Antibody variants against a Massilia PAAR repeat-containing protein

The target was a PAAR repeat-containing protein from Massilia: MRRHHITLGARTTADGVVTSASSAMSIDGARIALEGDEVSCHGCGATGAIVCTGPRTPERHDGRLVALENDLCACNCATPPRLLPIQRVRYQTVAQDAA

The starting antibody Fv, with VH and VL each numbered sequentially, was: VH: EVQLVESGGGLVQPGGSLRLSCAASGFTLNNSYINWVRQAPGKGLEWVGEIRAVRLFSTTHYAESVKGRFTISRDDSKNSLYLQMNSLKTEDTAVYYCARGAGLFRSGGSDNPREQPWGQGTTVTVSS VL: DIVMTQTPLSLSVTPGQPASISCKSSQSLLSSLGSNSLNWVLQKPGQSPQRLIYEAKNRDSGVPDRFSGSGSGTDFTLKISRVEAEDVGVYYCMQLFSEWTFGQGTKLEIK

Computed backbone of the complex, before any changes:
């Protein structure tokens, strides 16, 4: 399955917004987000952080894991929101929960 | 100016324990990944472990050669972190460096997260 | 673990002449973003390591332009166009694609 890279301005399942993207790399003019980048979470009103989870190539950029589609927003929500990509050009191909 | 300073090295017997410190100035360790790297006498660099930033729950990872014996922790109030070394072996004899691996950018901060200082090192000798 | 292999392990160079150090990784360091997670560090005699090159080819601040990095994937090269006396030390390649691993080091000496 494909897990797209997360960029500045990406949303979450709780209508949050990725508000920092500290990499020098961009996709279509938006900087790439990494683990620990900030998310404004509208679901709970807190500033959260990107936490990487699930199957991936564990590549790092500037020493930090590259944030992917469905990574978590660690905030005050009871169920951590998931990150949603806004670009579909760059991705990792990863194993899903296979039989 | 960003700096890391290690301390706490010394002579210890096999099976003993020692705690190293890494103190930061010019940046906040809470927003940083910190790595411990060691260098045995006359040998190359060997990674020991890392601790991630506080917002990533200060998760730690260790080299297989030290896993279960070494523990990295932080003290936020002193902008410092520690390497607790237990069950020391003669093979652990080395100069130990702490080094910044990554820094998390924070809006309005003056810290440059791309600066990756190494400390000057502290010497641990494990011998009878 | 990603194994990093440097060649040569020792290099003796006449001042003003070029030097070249090779680094090979056991797996590709090329990210899905198109960058290579490889740094070059120098440890001068009696000093701690210092970064020279990041992401395979980018010189760190204050590093002279006689240093250049190249390569991609599994094969990387550090070149010094004109070796000077201050360049003496041990050069390490290191990967940051995962938990850090280092090459064996290349000791550069002046003839």
């Amino acid at each position: 399955m494909r897990r797209h890279h997360i960029t500045l301005g990406a949303r979450t399942t709780a209508d949050g917004v990725v508000t920092s993207a500290s990499s020098a790399m961009s996709i279509d003019g938006a900087r790439i987000a990494l683990e620990g980048d900030e998310v404004s979470c509208h679901g709970c009103g807190a500033t959260g952080a990107i936490v990487c989870t699930g199957p991936r190539t564990p590549e790092r950029h500037d020493g930090r894991l590259v944030a992917l589609e469905n990574d978590l927003c660690a905030c005050n929500c009871a169920t951590p929101p998931r990150l949603l990509p806004i670009q579909r050009v760059r991705y990792q191909t990863v194993a899903q929960d296979a039989a | 100016e960003v700096q890391l300073v290690e301390s706490g090295g010394g002579l210890v017997q096999p099976g003993g324990s020692l705690r190293l410190s890494c103190a930061a100035s010019g940046f906040t360790l809470n927003n940083s990944y910190i790595n411990w790297v060691r260098q045995a006498p006359g040998k190359g660099l060997e990674w020991v472990g890392e601790i991630r930033a506080v917002r990533l729950f200060s998760t730690t990872h260790y080299a297989e050669s030290v896993k279960g014996r070494f523990t990295i922790s932080r003290d936020d109030s002193k902008n410092s972190l520690y390497l607790q070394m237990n069950s020391l072996k003669t093979e652990d004899t080395a100069v130990y460096y702490c080094a910044r691996g990554a820094g998390l950018f924070r809006s309005g901060g003056s810290d440059n997260p791309r600066e990756q200082p190494w400390g000057q090192g502290t010497t641990v000798t494990v011998s009878s | 673990d990603i194994v990093m292999t440097q060649t040569p392990l020792s290099l003796s160079v006449t001042p003003g002449q070029p030097a070249s150090i090779s680094c090979k990784s056991s797996q590709s360091l090329l990210s899905s973003l198109g960058s290579n997670s490889l740094n070059w560090v120098l440890q001068k005699p009696g000093q701690s390591p210092q970064r020279l090159i990041y992401e395979a080819k980018n010189r760190d601040s204050g590093v002279p332009d006689r240093f250049s990095g190249s390569g991609s994937g599994t094969d990387f090269t550090l070149k010094i166009s004109r070796v000077e006396a201050e360049d003496v030390g041990v050069y390490y390649c290191m990967q940051l694609f995962s938990e850090w691993t280092f090459g064996q080091g290349t000791k550069l000496e002046i003839k």

All structures and outcomes reported here were predicted by a model, and none was verified by experiment.

The first round combined VH R55Y with VL L33Y. In CDR-H2, VH Arg55 hydrogen-bonded to the backbone of target Gly36, lay against Gly36 and Ala49, and formed a salt bridge with Glu38. In CDR-L1, VL Leu33 nestled among target His5, Ile32, His61 and Val66. Computed binding went down. The variant could not be placed reliably, so neither tyrosine could be singled out.

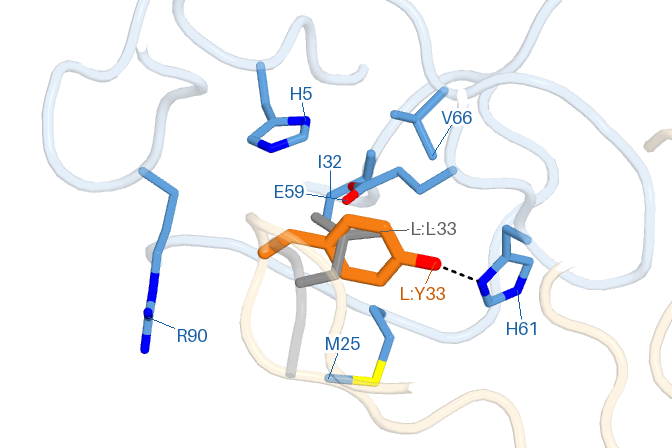
VL L33Y near target His5, Ile32, His61 and Val66, with the old side chain gray, the new one orange and target residues blue. Here and below, any dashes link polar atoms that lie close in one sampled model; only those that persist from model to model count as bonds in the text.

Round 2 paired VH L56Q with VL S32N. VH Leu56 rested on target Glu35 and Gly36, while VL Ser32 hydrogen-bonded to target His5 and Glu59 and, through its backbone, to Glu59 and Arg90. The modelled interaction became much weaker. No dependable pose emerged; lost nonpolar packing or crowding at the serine site could have been responsible.

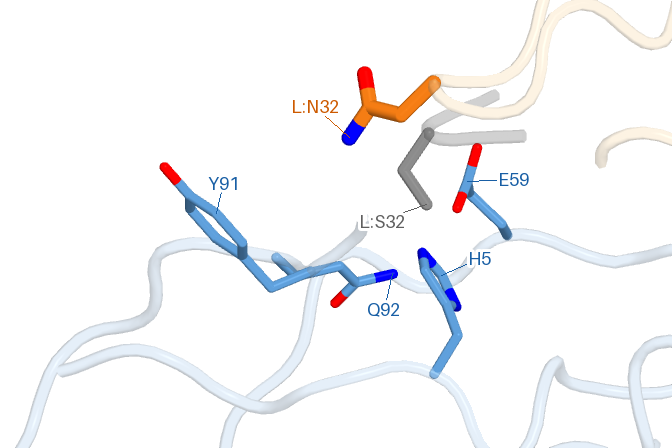
VL S32N with target His5, Glu59, Tyr91 and Gln92.

Round 3 made VH R55Y alone, replacing the arginine that contacted target Gly36, Glu38 and Ala49. The calculation strongly disfavored it, and the starting design remained the incumbent. The pose was uncertain, but a rigid, neutral ring probably could not reproduce arginine's polar contacts. This edit alone was enough to account for the decline in round 1.

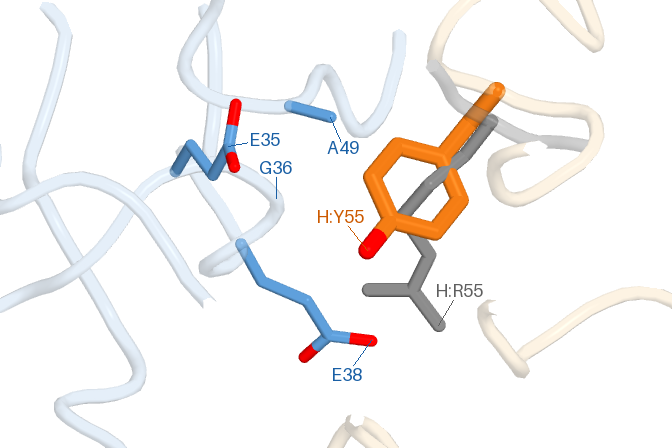
VH R55Y with target Glu35, Gly36, Glu38 and Ala49.

Round 4 introduced VH F105P in CDR-H3 and VL F97Y in CDR-L3. VH Phe105 only grazed target Ser22, whereas VL Phe97 lay against target Glu59 and shared a backbone-to-backbone hydrogen bond with Arg60. The variant was predicted to bind more tightly and became the incumbent. The tyrosine kept both contacts, and the proline brushed target Ser20, Ser22, Asp37, Glu38 and Arg64. Proline may have stiffened its loop, but the contributions of the two edits could not be separated.

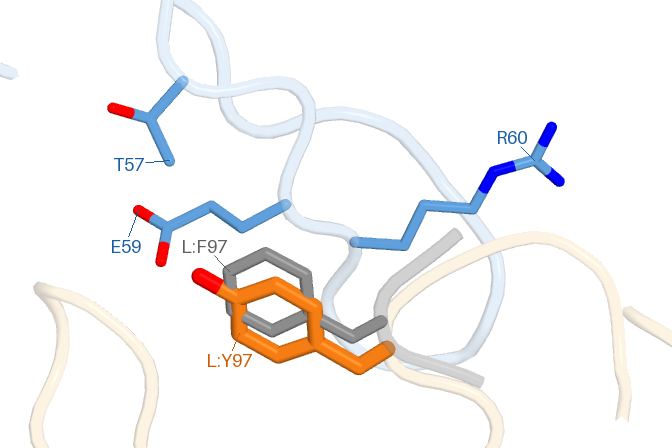
VL F97Y with target Thr57, Glu59 and Arg60.

In round 5, VL Y97Q exchanged the ring lying on target Glu59 for a flexible amide. The result was inferior by the score. Glutamine retained a backbone hydrogen bond to target Arg60 but gave up the packing, and the salt bridge from VH Glu50 to that arginine disappeared. New contacts, VH Gln116 with target Asp62 and VL Ser31 with target Glu59, did not compensate. The ring probably helped hold this target loop in position.

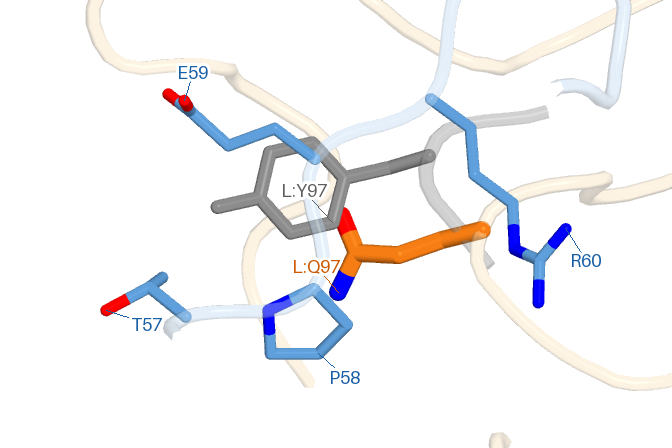
VL Y97Q with target Thr57, Pro58, Glu59 and Arg60.

Round 6 tested VH L104S in CDR-H3, where the leucine sat against target Gly36 and Arg64. Computed binding fell sharply. The model could not settle on a complex, plausibly because serine was too short and polar to cover the glycine and the arginine's aliphatic stem.

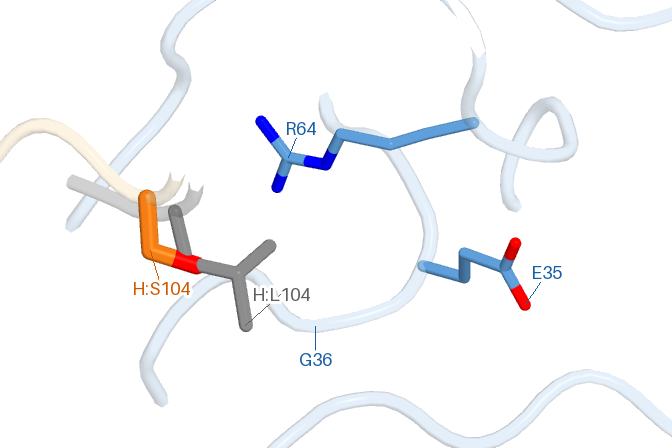
VH L104S, laid onto the earlier design's pose, with target Glu35, Gly36 and Arg64.

The edit in round 7, VH R114L, replaced a CDR-H3 arginine that formed a salt bridge with target Asp62. Predicted binding was essentially unchanged, and the incumbent stayed. Leucine made no lasting contact, while VH Arg55 regained a salt bridge to target Glu38 that the incumbent lacked. Either one ion pair offset the other, or the bridge to target Asp62 contributed little.

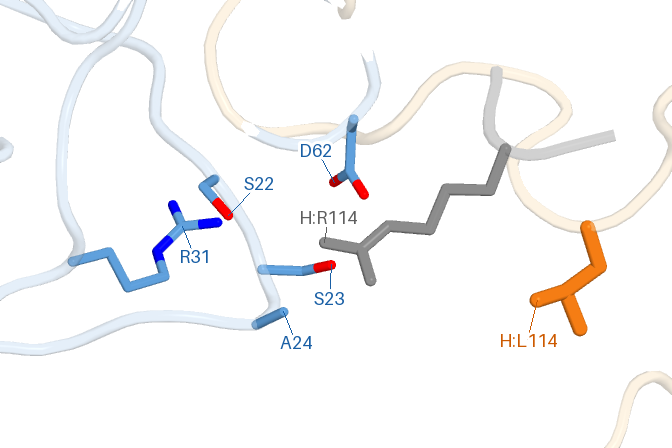
VH R114L with target Ser22, Ser23, Ala24, Arg31 and Asp62.

Round 8 returned to the leucine on target Gly36 and Arg64 with VH L104N. This variant was predicted to bind far more weakly, and it had no trustworthy pose. Asparagine is close to leucine in size, so together with the serine result this suggested a need for nonpolar surface as well as bulk.

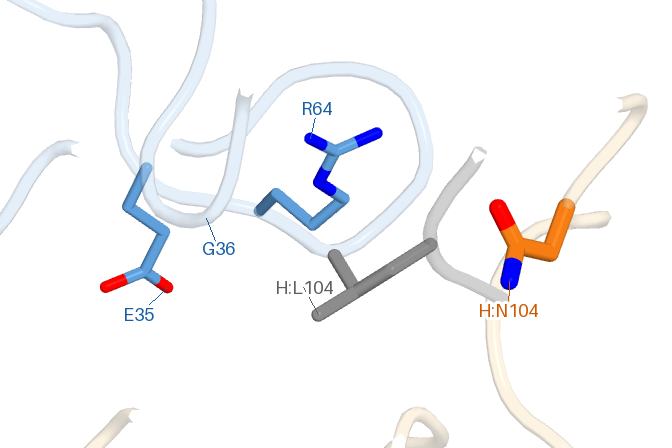
VH L104N, laid onto the earlier design's pose, with target Glu35, Gly36 and Arg64.

In round 9, VL Y97V put a short, branched side chain where tyrosine engaged target Glu59 and Arg60. The modelled interaction weakened greatly. Valine merely skimmed target Pro58 and Arg60, VH Glu50 again lost its salt bridge, and VL Leu33 came away from target His61 and Val66. Hydrophobicity alone apparently could not replace the reach and flat face of an aromatic ring.

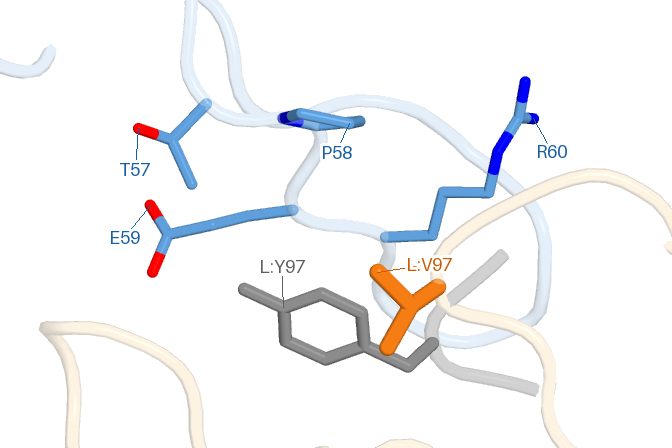
VL Y97V with target Thr57, Pro58, Glu59 and Arg60.

Round 10 made VL L96D at the neighboring CDR-L3 position, whose leucine had only marginal contact with target Arg60. Computed binding went up, and the edit was carried forward. Aspartate was similarly peripheral, lightly touching target Arg60 and Gly63. A negative charge near that arginine may have helped, although the contacts themselves did not explain the gain.

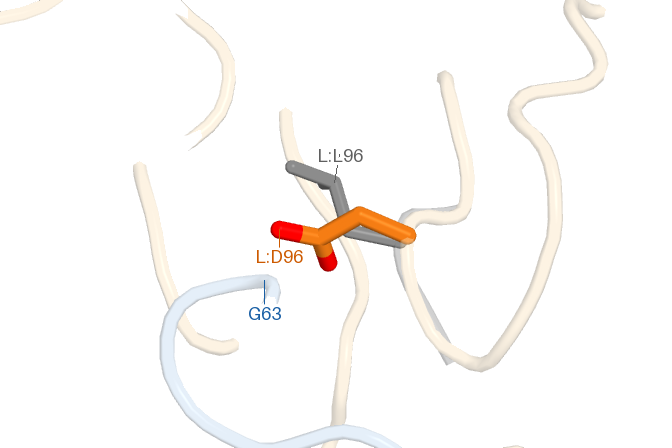
VL L96D with target Gly63.

Round 11 applied VH L56N to the leucine resting on target Glu35 and Gly36. The variant was level with the incumbent by the score and was not kept. Asparagine made only glancing contact with target Glu35, Gly36 and Ile50, so the leucine's packing seemed dispensable. This cast suspicion on VL S32N in round 2, though the VH substitution and the background had differed there.

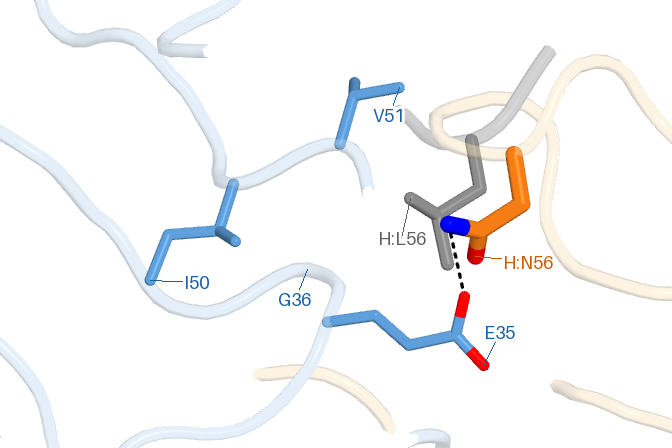
VH L56N with target Glu35, Gly36, Ile50 and Val51.

Round 12 changed two CDR-H2 arginines through VH R52F and VH R55W. The first formed a salt bridge with target Glu35; the second hydrogen-bonded to the target's Gly36 backbone and lay against Gly36 and Ala49. Computed binding stayed about the same, and the incumbent was retained. The pose, however, shifted. Phenylalanine leaned on target Glu35, and tryptophan reached target Ala46, Ala74, Cys75 and Asn76, hydrogen-bonding to the Ala74 backbone. VH Asn31 took over the bond to target Gly36. These gains appeared to balance the losses, which included the VH Leu56 packing and the bond from VL Ser32 to target His5.

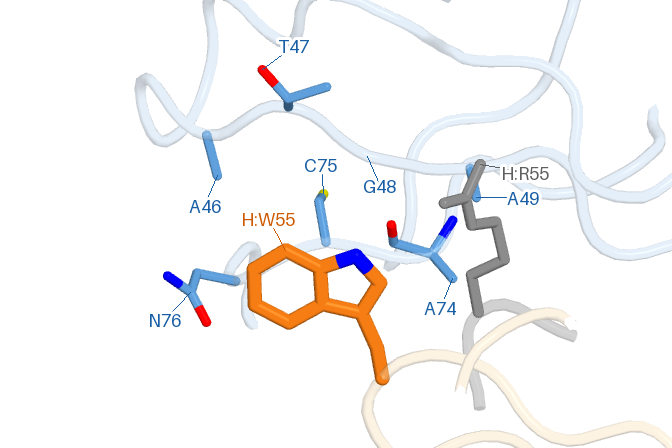
VH R55W, with the old binder laid onto the new pose, beside target Ala46, Ala49, Ala74, Cys75 and Asn76.

In round 13, VH R55M replaced the same arginine on target Gly36 and Ala49 with a long, uncharged side chain. The calculation disfavored the edit. Methionine still touched target Ala49 but lost Gly36, and VH Pro105 slipped off target Ser22. Its side chain cannot donate a hydrogen bond to a backbone carbonyl, which was a likely cause.

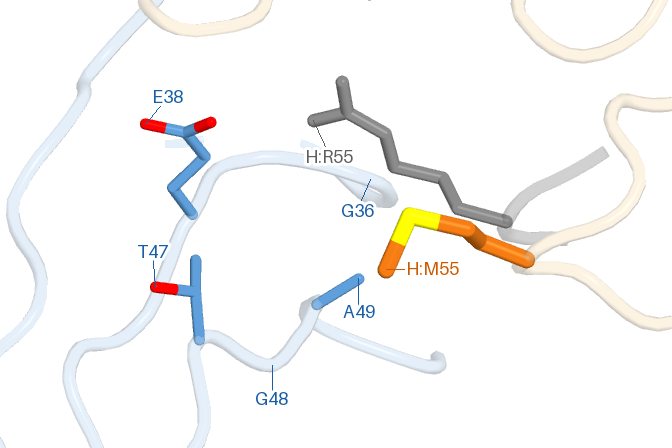
VH R55M with target Gly36, Glu38, Thr47, Gly48 and Ala49.

Round 14 examined VH Y33R in CDR-H1. The tyrosine hydrogen-bonded to target Glu35 and pressed against both Glu35 and Arg64. The variant was far inferior by the score, and its placement was unresolved. Although arginine could in principle have paired with the glutamate, it removed the ring and probably brought a positive charge close to target Arg64.

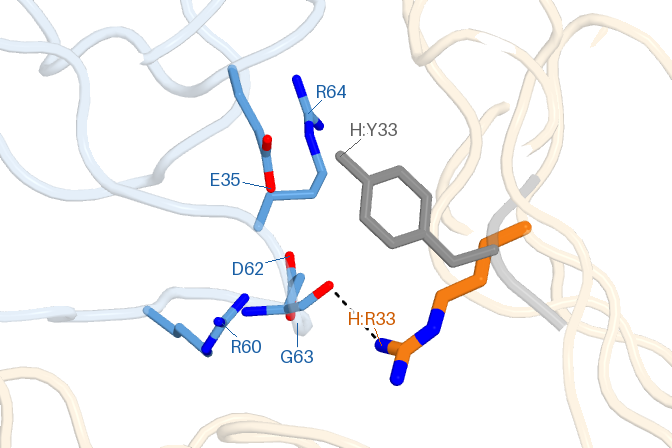
VH Y33R with target Glu35, Arg60, Asp62, Gly63 and Arg64.

Round 15 made VL S31T, adding a methyl group to a CDR-L1 serine that scarcely reached target Glu59. The modelled interaction grew stronger, and this variant became the incumbent. Threonine settled against target Glu59, and VH Pro105 moved into firmer contact with target Ser20. The methyl group likely filled a small gap without sacrificing the hydroxyl.

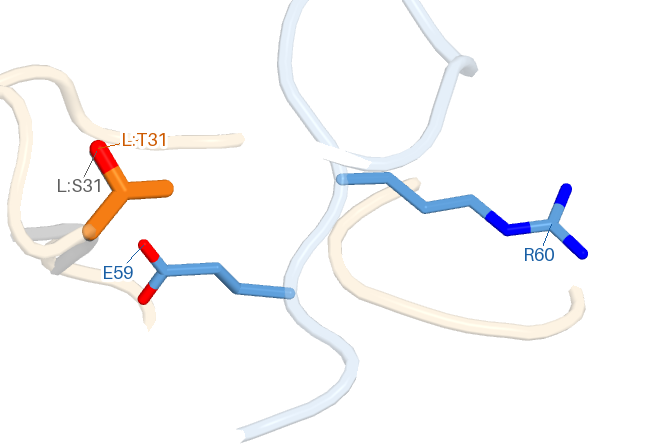
VL S31T with target Glu59 and Arg60.

Round 16 combined VH R52G with VL S35R. VH Arg52 paired with target Glu35 while lying near the like-charged Arg60, and VL Ser35 touched target Met25 and hydrogen-bonded to His61. Computed binding dropped steeply. Glycine made no stable contact, and the new arginine lay against target His61 without the hydrogen bond. VH Arg55 gained a salt bridge to target Glu38, but both it and VH Leu56 lost hold of target Gly36. Either edit, or both, could have caused the decline.

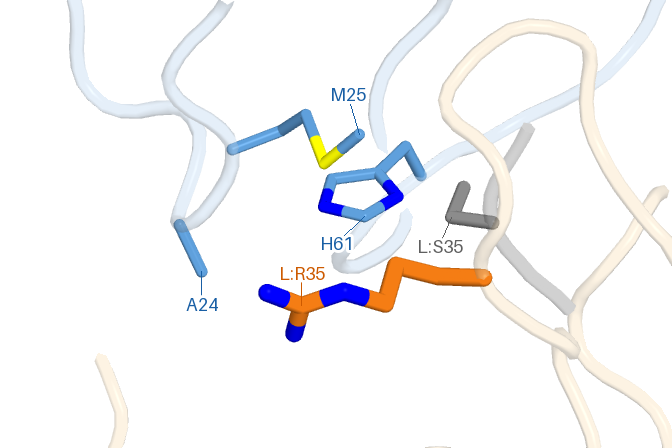
VL S35R with target Ala24, Met25 and His61.

In round 17, VL S32L replaced the serine that hydrogen-bonded with target His5, Glu59 and Arg90. The variant was predicted to bind much more weakly. Leucine kept the backbone bond to target Glu59 and contacted Glu59 and Gln92, and VL Tyr97 gained a hydrogen bond to the same glutamate. However, the serine's side-chain bonds vanished, as did the backbone bond from VL Leu33 to target Arg90. Added bulk seemed a poor substitute for a well-placed hydroxyl.

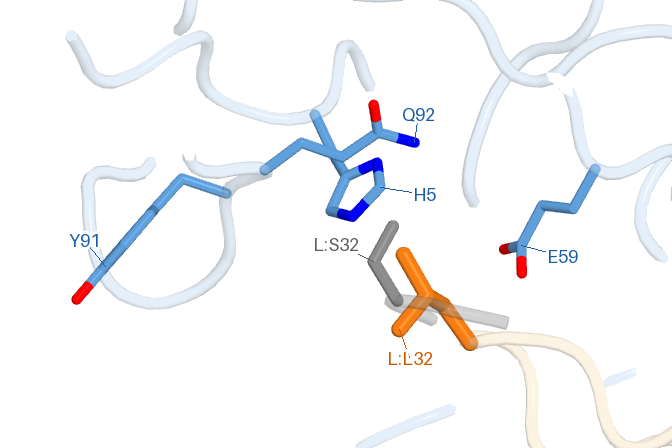
VL S32L with target His5, Glu59, Tyr91 and Gln92.

The best design overall was that of round 15, which carried VH F105P and VL S31T, L96D and F97Y and was predicted to bind far more tightly than the start. Its sequence was: VH: EVQLVESGGGLVQPGGSLRLSCAASGFTLNNSYINWVRQAPGKGLEWVGEIRAVRLFSTTHYAESVKGRFTISRDDSKNSLYLQMNSLKTEDTAVYYCARGAGLPRSGGSDNPREQPWGQGTTVTVSS VL: DIVMTQTPLSLSVTPGQPASISCKSSQSLLTSLGSNSLNWVLQKPGQSPQRLIYEAKNRDSGVPDRFSGSGSGTDFTLKISRVEAEDVGVYYCMQDYSEWTFGQGTKLEIK

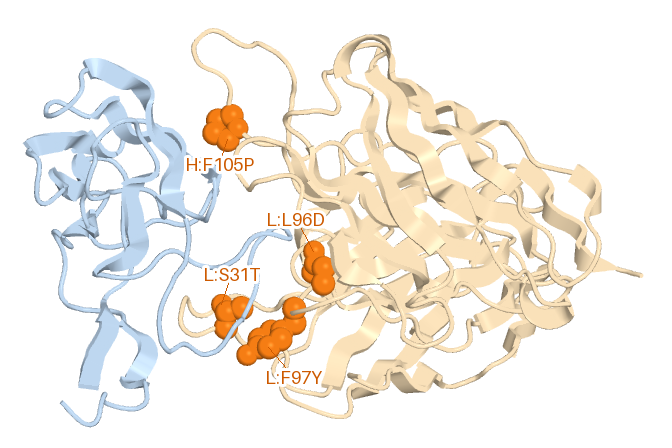
The whole final complex, with the target pale blue, the binder pale orange and the side chains that differ from the start as orange spheres.

Taken together, the predictions favored a binder that held two parts of the target. Around target Glu35, Gly36 and Arg64, they preferred a hydrogen-bonding aromatic at VH Tyr33, a nonpolar side chain at VH Leu104 and a long hydrogen-bond donor at VH Arg55. An aromatic at that last position was tolerated only as tryptophan, alongside VH R52F and in a shifted pose. Along the target loop from Glu59 to His61, they preferred an aromatic ring at VL position 97, a small hydroxyl at VL Ser32, threonine at VL position 31 and aspartate at VL position 96. The best model also kept VH Glu50 paired with target Arg60, VL Leu33 in the patch around target Ile32 and Val66, and VH Pro105 against target Ser20, though none was tested alone.

VH Leu56 and VH Arg114 each accepted a substitution with little predicted effect. The calculations chiefly disfavored removing the rings at VH position 33 and VL position 97, making VH Leu104 polar, and enlarging VL Ser32.